# Nanobody substitutions against a Devosia immunity protein

The target is the Immunity MXAN-0049 protein domain-containing protein from unclassified Devosia.

Target sequence: MSFYRLGFDHTIQPQWFLSEPTDEAGQAIDPRALTEGQSYIGPRPRKLTVLQQGLELDFSFGPFDMPVVRCRIGDALEELCGPSIERFPVHIAGVPGFEVLNVTSALDCFDYANSVYTLWPEGGDRPEKVGELRMVLELRIDPERVGNAHLFRVDGWPIALIASSFLKEVLEGTATGLTFTPV

Starting nanobody, numbered sequentially along the chain: QVQLVESGGGLVQAGGSLRLSCAASERTVDLKVMGWFRQAPGKEREFVAAISRYGGITDYADSVKGRFTISRDNNKNTISLQMNSLKPEDTAVYYCAARTRPALRLTKASVDHWGQGTQVTVSS

All structures and outcomes here are inferred from computational predictions, not measured.

1. The first mutant combines Ala103Lys and Leu104Asn in the binder's CDR3 loop. In the starting design, the initial reference, Ala103 rests against target Gly131 and Glu132, while Leu104 contacts target Tyr112 and Leu119 and shares a backbone hydrogen bond with Gly131. What the pair does to predicted binding is weaken it. No reliable pose emerges, and the two effects cannot be separated.

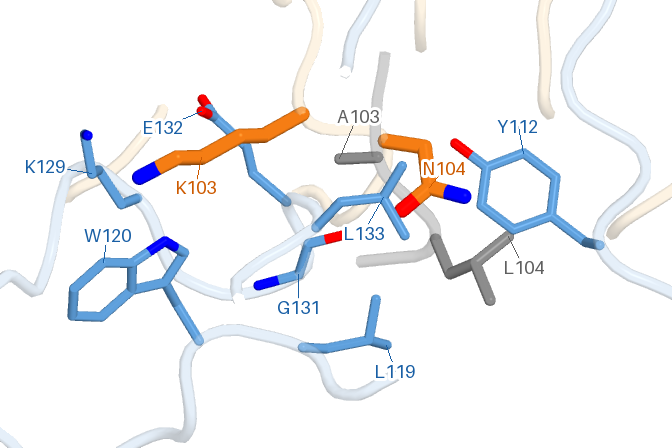
Ala103Lys and Leu104Asn overlaid on the reference pose near target Tyr112, Leu119, Gly131 and Glu132, with old side chains gray, new ones orange and target residues blue. Each close-up shows one of several predicted models, with close polar atoms joined by dashes; the description keeps to bonds found in a majority of the models.

2. Leu104Gln alone replaces the leucine lying against target Tyr112 and Leu119. With this substitution, the binder is expected to bind less avidly than the reference. Its placement is uncertain, but a polar amide probably suits these aromatic and aliphatic neighbours poorly.

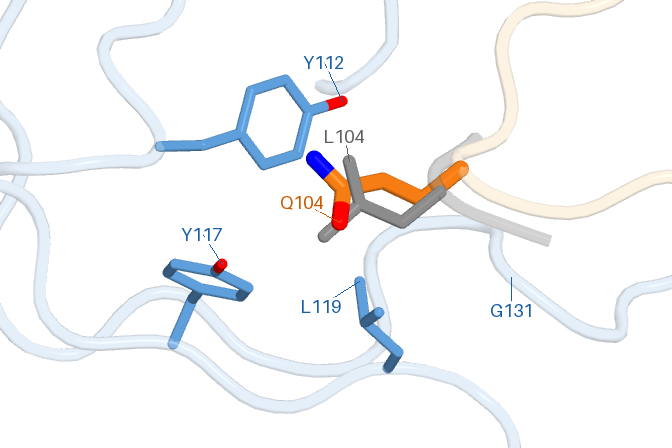
Leu104Gln beside target Tyr112, Tyr117, Leu119 and Gly131.

3. Tyr54Trp changes a CDR2 residue touching target Asp108 and Arg145, and Leu104Arg changes the partner of target Tyr112 and Leu119. The pair counts as a predicted loss for binding. The complex is not modelled dependably. A charge on the hydrophobic patch is a plausible cause, though the tryptophan may contribute.

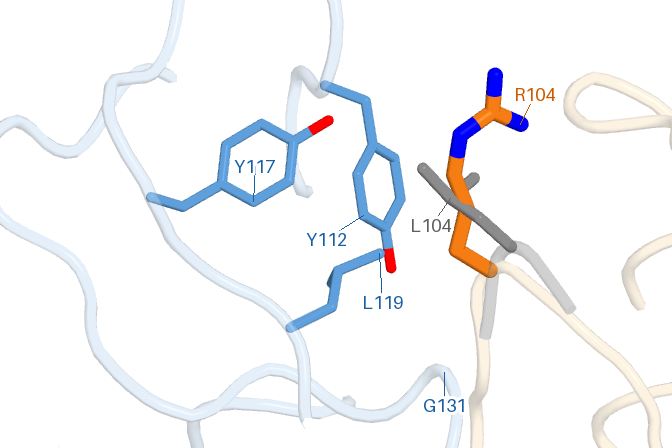
Leu104Arg beside target Tyr112, Tyr117, Leu119 and Gly131.

4. Arg101Gln replaces a CDR3 arginine that lies along target Glu132 and forms a salt bridge with it. The predicted effect is to weaken binding. No trustworthy pose results, and the likely reason is that neutral glutamine cannot replace the charge pairing.

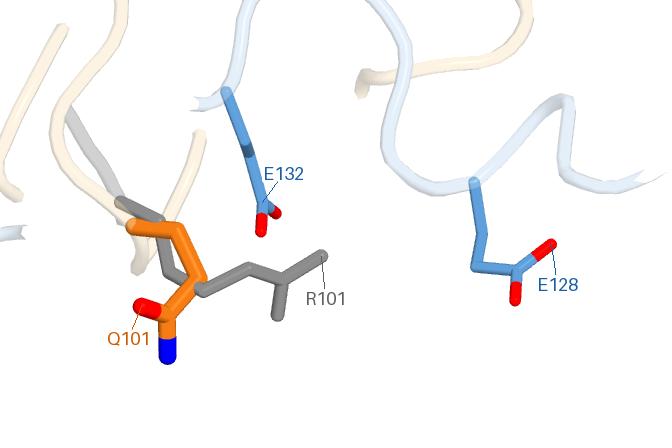
Arg101Gln with target Glu128 and Glu132.

5. Ala103Leu enlarges the side chain resting on target Gly131 and Glu132. With leucine here, the binder is predicted to hold the target less tightly. Its contacts cannot be assigned, but there may be little room for more than a methyl group so near the target backbone.

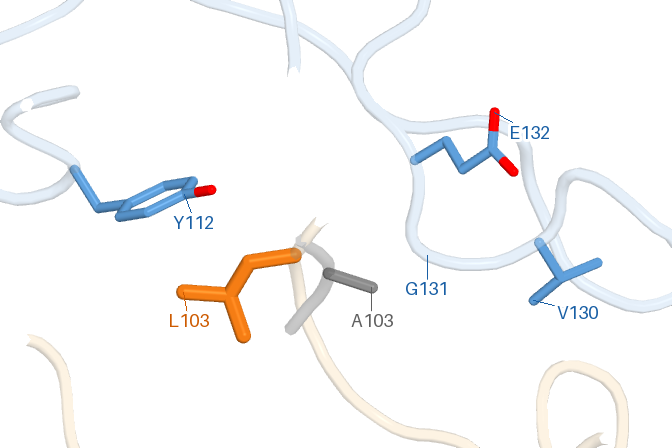
Ala103Leu near target Tyr112, Val130, Gly131 and Glu132.

6. Ala103Lys, now on its own, replaces the same alanine beside target Gly131 and Glu132. It comes out as a loss for computed binding, with no settled pose. Any attraction to Glu132 apparently fails to offset the extra length. Each substitution in mutant 1 thus falls at a position that is sensitive by itself.

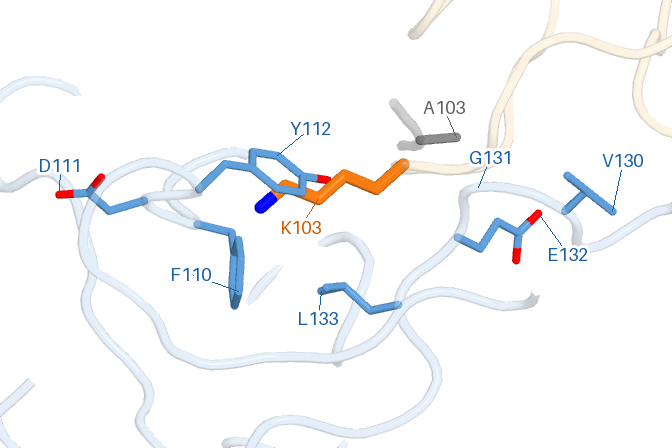
Ala103Lys overlaid on the reference pose near target Tyr112, Gly131 and Glu132.

7. Arg99Ser and Pro102Ile are made together in CDR3. Arg99 hydrogen-bonds to the backbone of target Glu128 and Val130 and lies against Glu132 in a salt bridge, while Pro102 sits on target Asp155 and Gly156. What the pair does to modelled binding is weaken it, so the starting design remains the reference. The pose is unresolved. Serine is probably too short to replace the arginine's bonds, but neither substitution is tested alone.

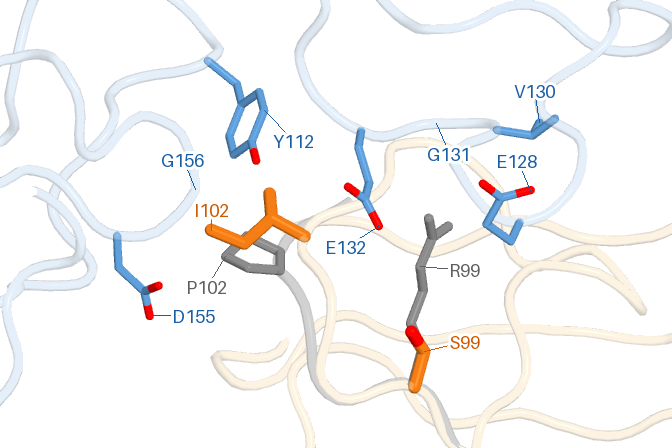
Arg99Ser and Pro102Ile overlaid on the reference pose near target Glu128, Val130, Glu132, Asp155 and Gly156.

8. Ser52Phe alters a CDR2 residue with no consistent target contact. With it, the binder is predicted to bind far more avidly, and this mutant becomes the reference. Phe52 makes no consistent contact either. Binder Tyr54 trades its packing against target Asp108 for Tyr112, while binder Arg99 and Thr107 stop packing against target Glu132 and Val130, respectively. These shifts do not explain so large a gain, although the ring might help shape the binder's own loops.

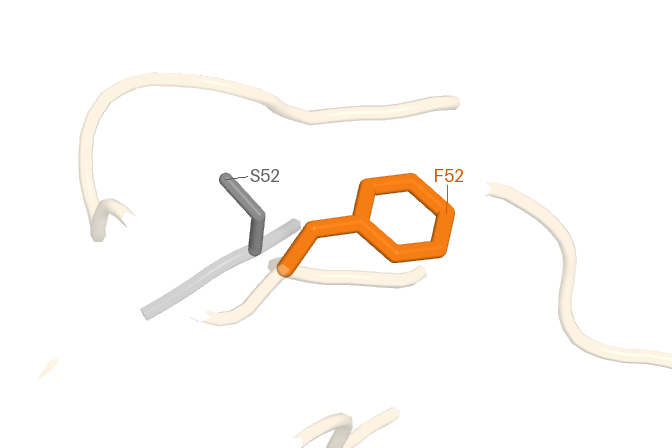
Ser52Phe, with no target residue near enough to be drawn.

9. Pro102Glu and Thr107Ser replace the proline on target Asp155 and Gly156 and a CDR3 threonine that now touches target Glu122. The pair rates as a heavy loss for predicted binding. No dependable pose is found. Repulsion between the new glutamate and target Asp155 is a reasonable guess, but the serine's share is unknown.

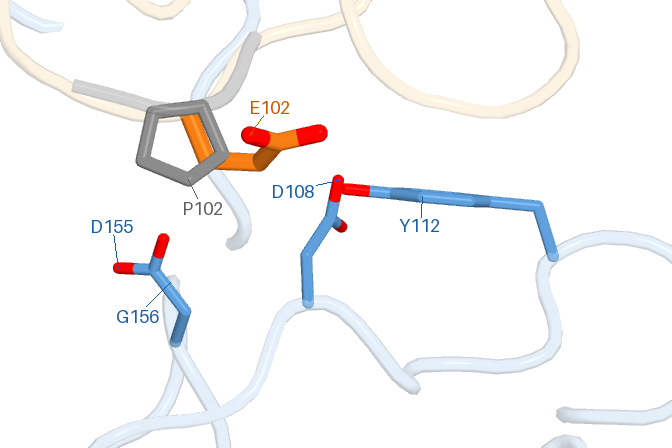
Pro102Glu near target Asp108, Tyr112, Asp155 and Gly156.

10. Arg105Tyr replaces a CDR3 arginine that forms a salt bridge with target Glu122 and lies against it, Val130 and Gly131. The computed effect is to weaken binding greatly. Tyrosine keeps the Val130 and Gly131 contacts but loses Glu122, and binder Tyr54 regains target Asp108. Engaging Glu122 therefore appears to be an important job of this position.

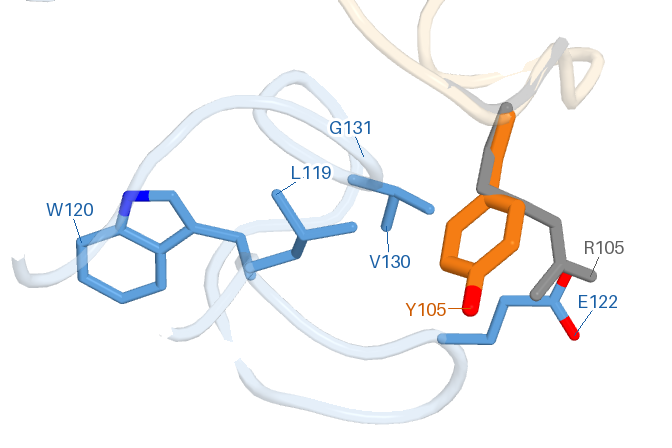
Arg105Tyr with target Glu122, Val130 and Gly131.

11. Pro102Ser puts a small polar residue in place of the proline on target Asp155 and Gly156. With serine, the binder is expected to bind about as before, and the reference stays. Ser102 hydrogen-bonds to Asp155, which may compensate for the lost ring packing.

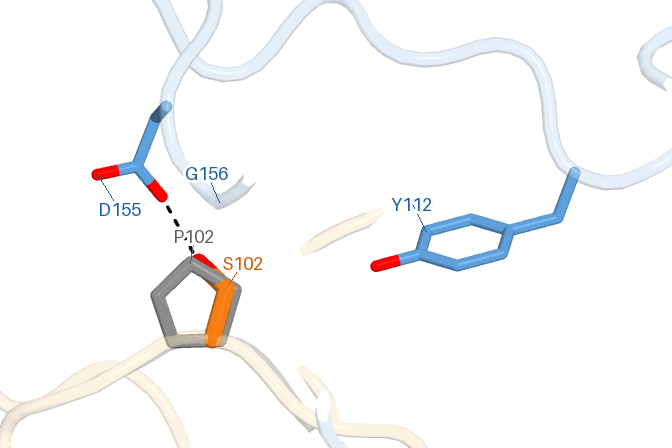
Pro102Ser with target Tyr112, Asp155 and Gly156.

12. Tyr54Phe removes the hydroxyl from a residue that hydrogen-bonds to the backbone of target Phe110 and leans on Tyr112 and Arg145. This is a predicted win for binding and becomes the reference. Phe54 only grazes target Asp108, while binder Arg53 now lies against target Arg145. Releasing the tyrosine's contacts may let CDR2 settle into a better arrangement.

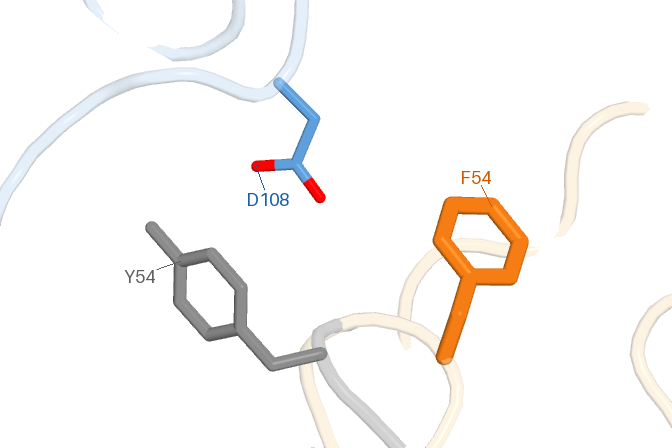
Tyr54Phe near target Asp108, with the earlier binder overlaid on the new pose.

13. Ala103Asn places an amide where alanine meets target Gly131 and Glu132. What it does to predicted binding is weaken it sharply, leaving no reliable pose. Hydrophobic, charged and polar replacements have all fared worse here, which suggests that size is the constraint.

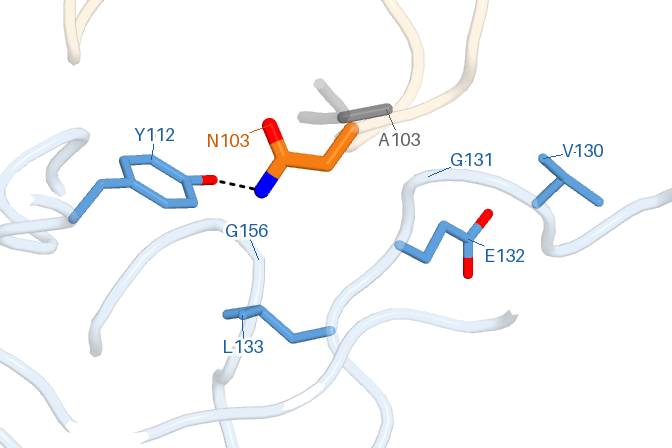
Ala103Asn near target Tyr112, Gly131, Glu132 and Leu133.

14. Phe54Ile exchanges the ring that brushes target Asp108 for a branched aliphatic side chain. With isoleucine, the binder is modelled as binding less avidly. Ile54 gains contact with target Tyr112, but binder Arg53 loses target Arg145. The placement of Arg53 may matter more than direct packing by residue 54.

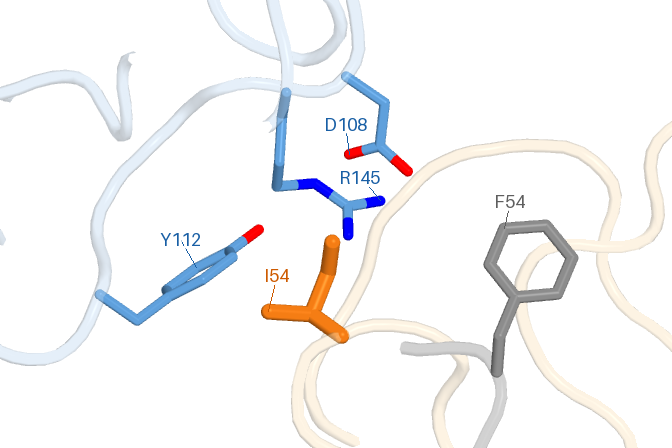
Phe54Ile near target Asp108, Tyr112 and Arg145, with the earlier binder overlaid on the new pose.

15. Gly56Asp adds an acidic side chain at a CDR2 position with no regular target contact. It counts as a win for predicted binding and is carried forward. Asp56 forms a salt bridge with target Arg145, and binder Arg53 gains a hydrogen bond to the backbone of target Asp108. The negative charge probably also makes the two nearby arginines easier to accommodate.

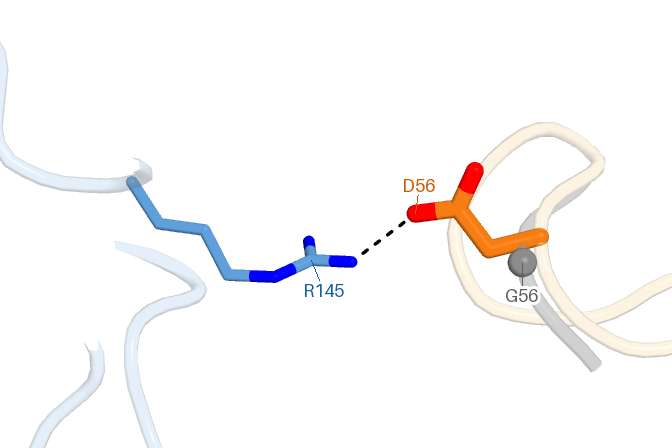
Gly56Asp with target Arg145.

16. Leu104Tyr puts an aromatic ring where leucine meets target Tyr112 and Leu119 and bonds through its backbone to Gly131. The expected effect is much weaker binding. Tyrosine retains Tyr112 and the backbone bond but loses Leu119, suggesting that the patch needs leucine's shape as well as its nonpolar character.

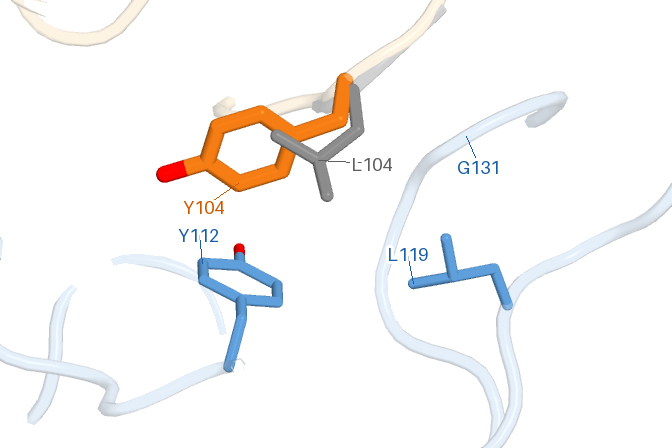
Leu104Tyr with target Tyr112, Leu119 and Gly131.

17. Phe54Lys and Arg105Gln replace the ring grazing target Asp108 and the arginine that pairs with target Glu122 and lies over Val130 and Gly131. With both, the binder is predicted to bind more avidly, and this mutant becomes the reference. Lys54 has no persistent target contact, while Gln105 hydrogen-bonds to Glu122 and rests on Val130. Unlike tyrosine, glutamine keeps Glu122 engaged, so a positive charge may be unnecessary there. Neither substitution can be credited separately.

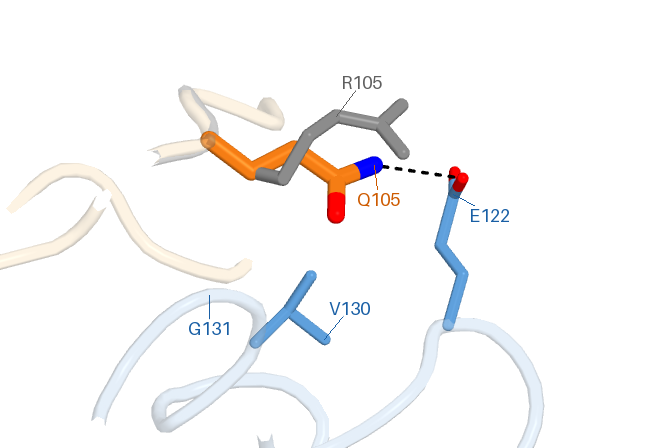
Arg105Gln with target Glu122, Val130 and Gly131.

Mutant 17 is the best design overall and is predicted to bind far better than the start, with a confidently modelled interface. It carries Ser52Phe, Tyr54Lys (by way of phenylalanine), Gly56Asp and Arg105Gln.

Final sequence: QVQLVESGGGLVQAGGSLRLSCAASERTVDLKVMGWFRQAPGKEREFVAAIFRKGDITDYADSVKGRFTISRDNNKNTISLQMNSLKPEDTAVYYCAARTRPALQLTKASVDHWGQGTQVTVSS

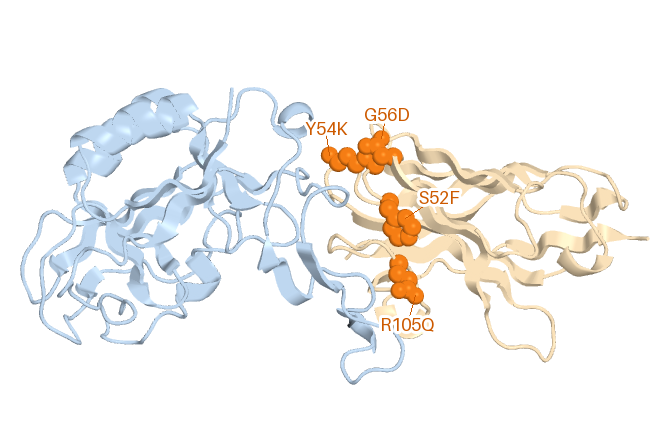
The final complex, with the target pale blue, the binder pale orange and side chains that differ from the start as orange spheres.

The predictions favor a CDR3 that fits closely around target Val130, Gly131 and Glu132. Binder Arg99 and Arg101 supply positive charge to Glu132, although only Arg101 is tested alone. Binder position 103 does best as a small alanine, and 104 as a leucine spanning target Tyr112 and Leu119. Position 105 appears to need a polar side chain that reaches target Glu122, such as arginine or glutamine. Position 102 accepts proline or serine beside target Asp155.

In CDR2, the predictions favor phenylalanine at 52, apparently for an indirect reason, and aspartate at 56 opposite target Arg145. Position 54 seems best filled by a residue that leaves binder Arg53 free to meet the target, where in the final design it bonds to Asp108 and Phe110 and lies against Tyr112 and Arg145. The predictions argue against enlarging binder Ala103, making Leu104 polar or swapping it for tyrosine, neutralizing Arg101 and losing the link to target Glu122. Less certainly, they also disfavor an acidic residue at binder position 102.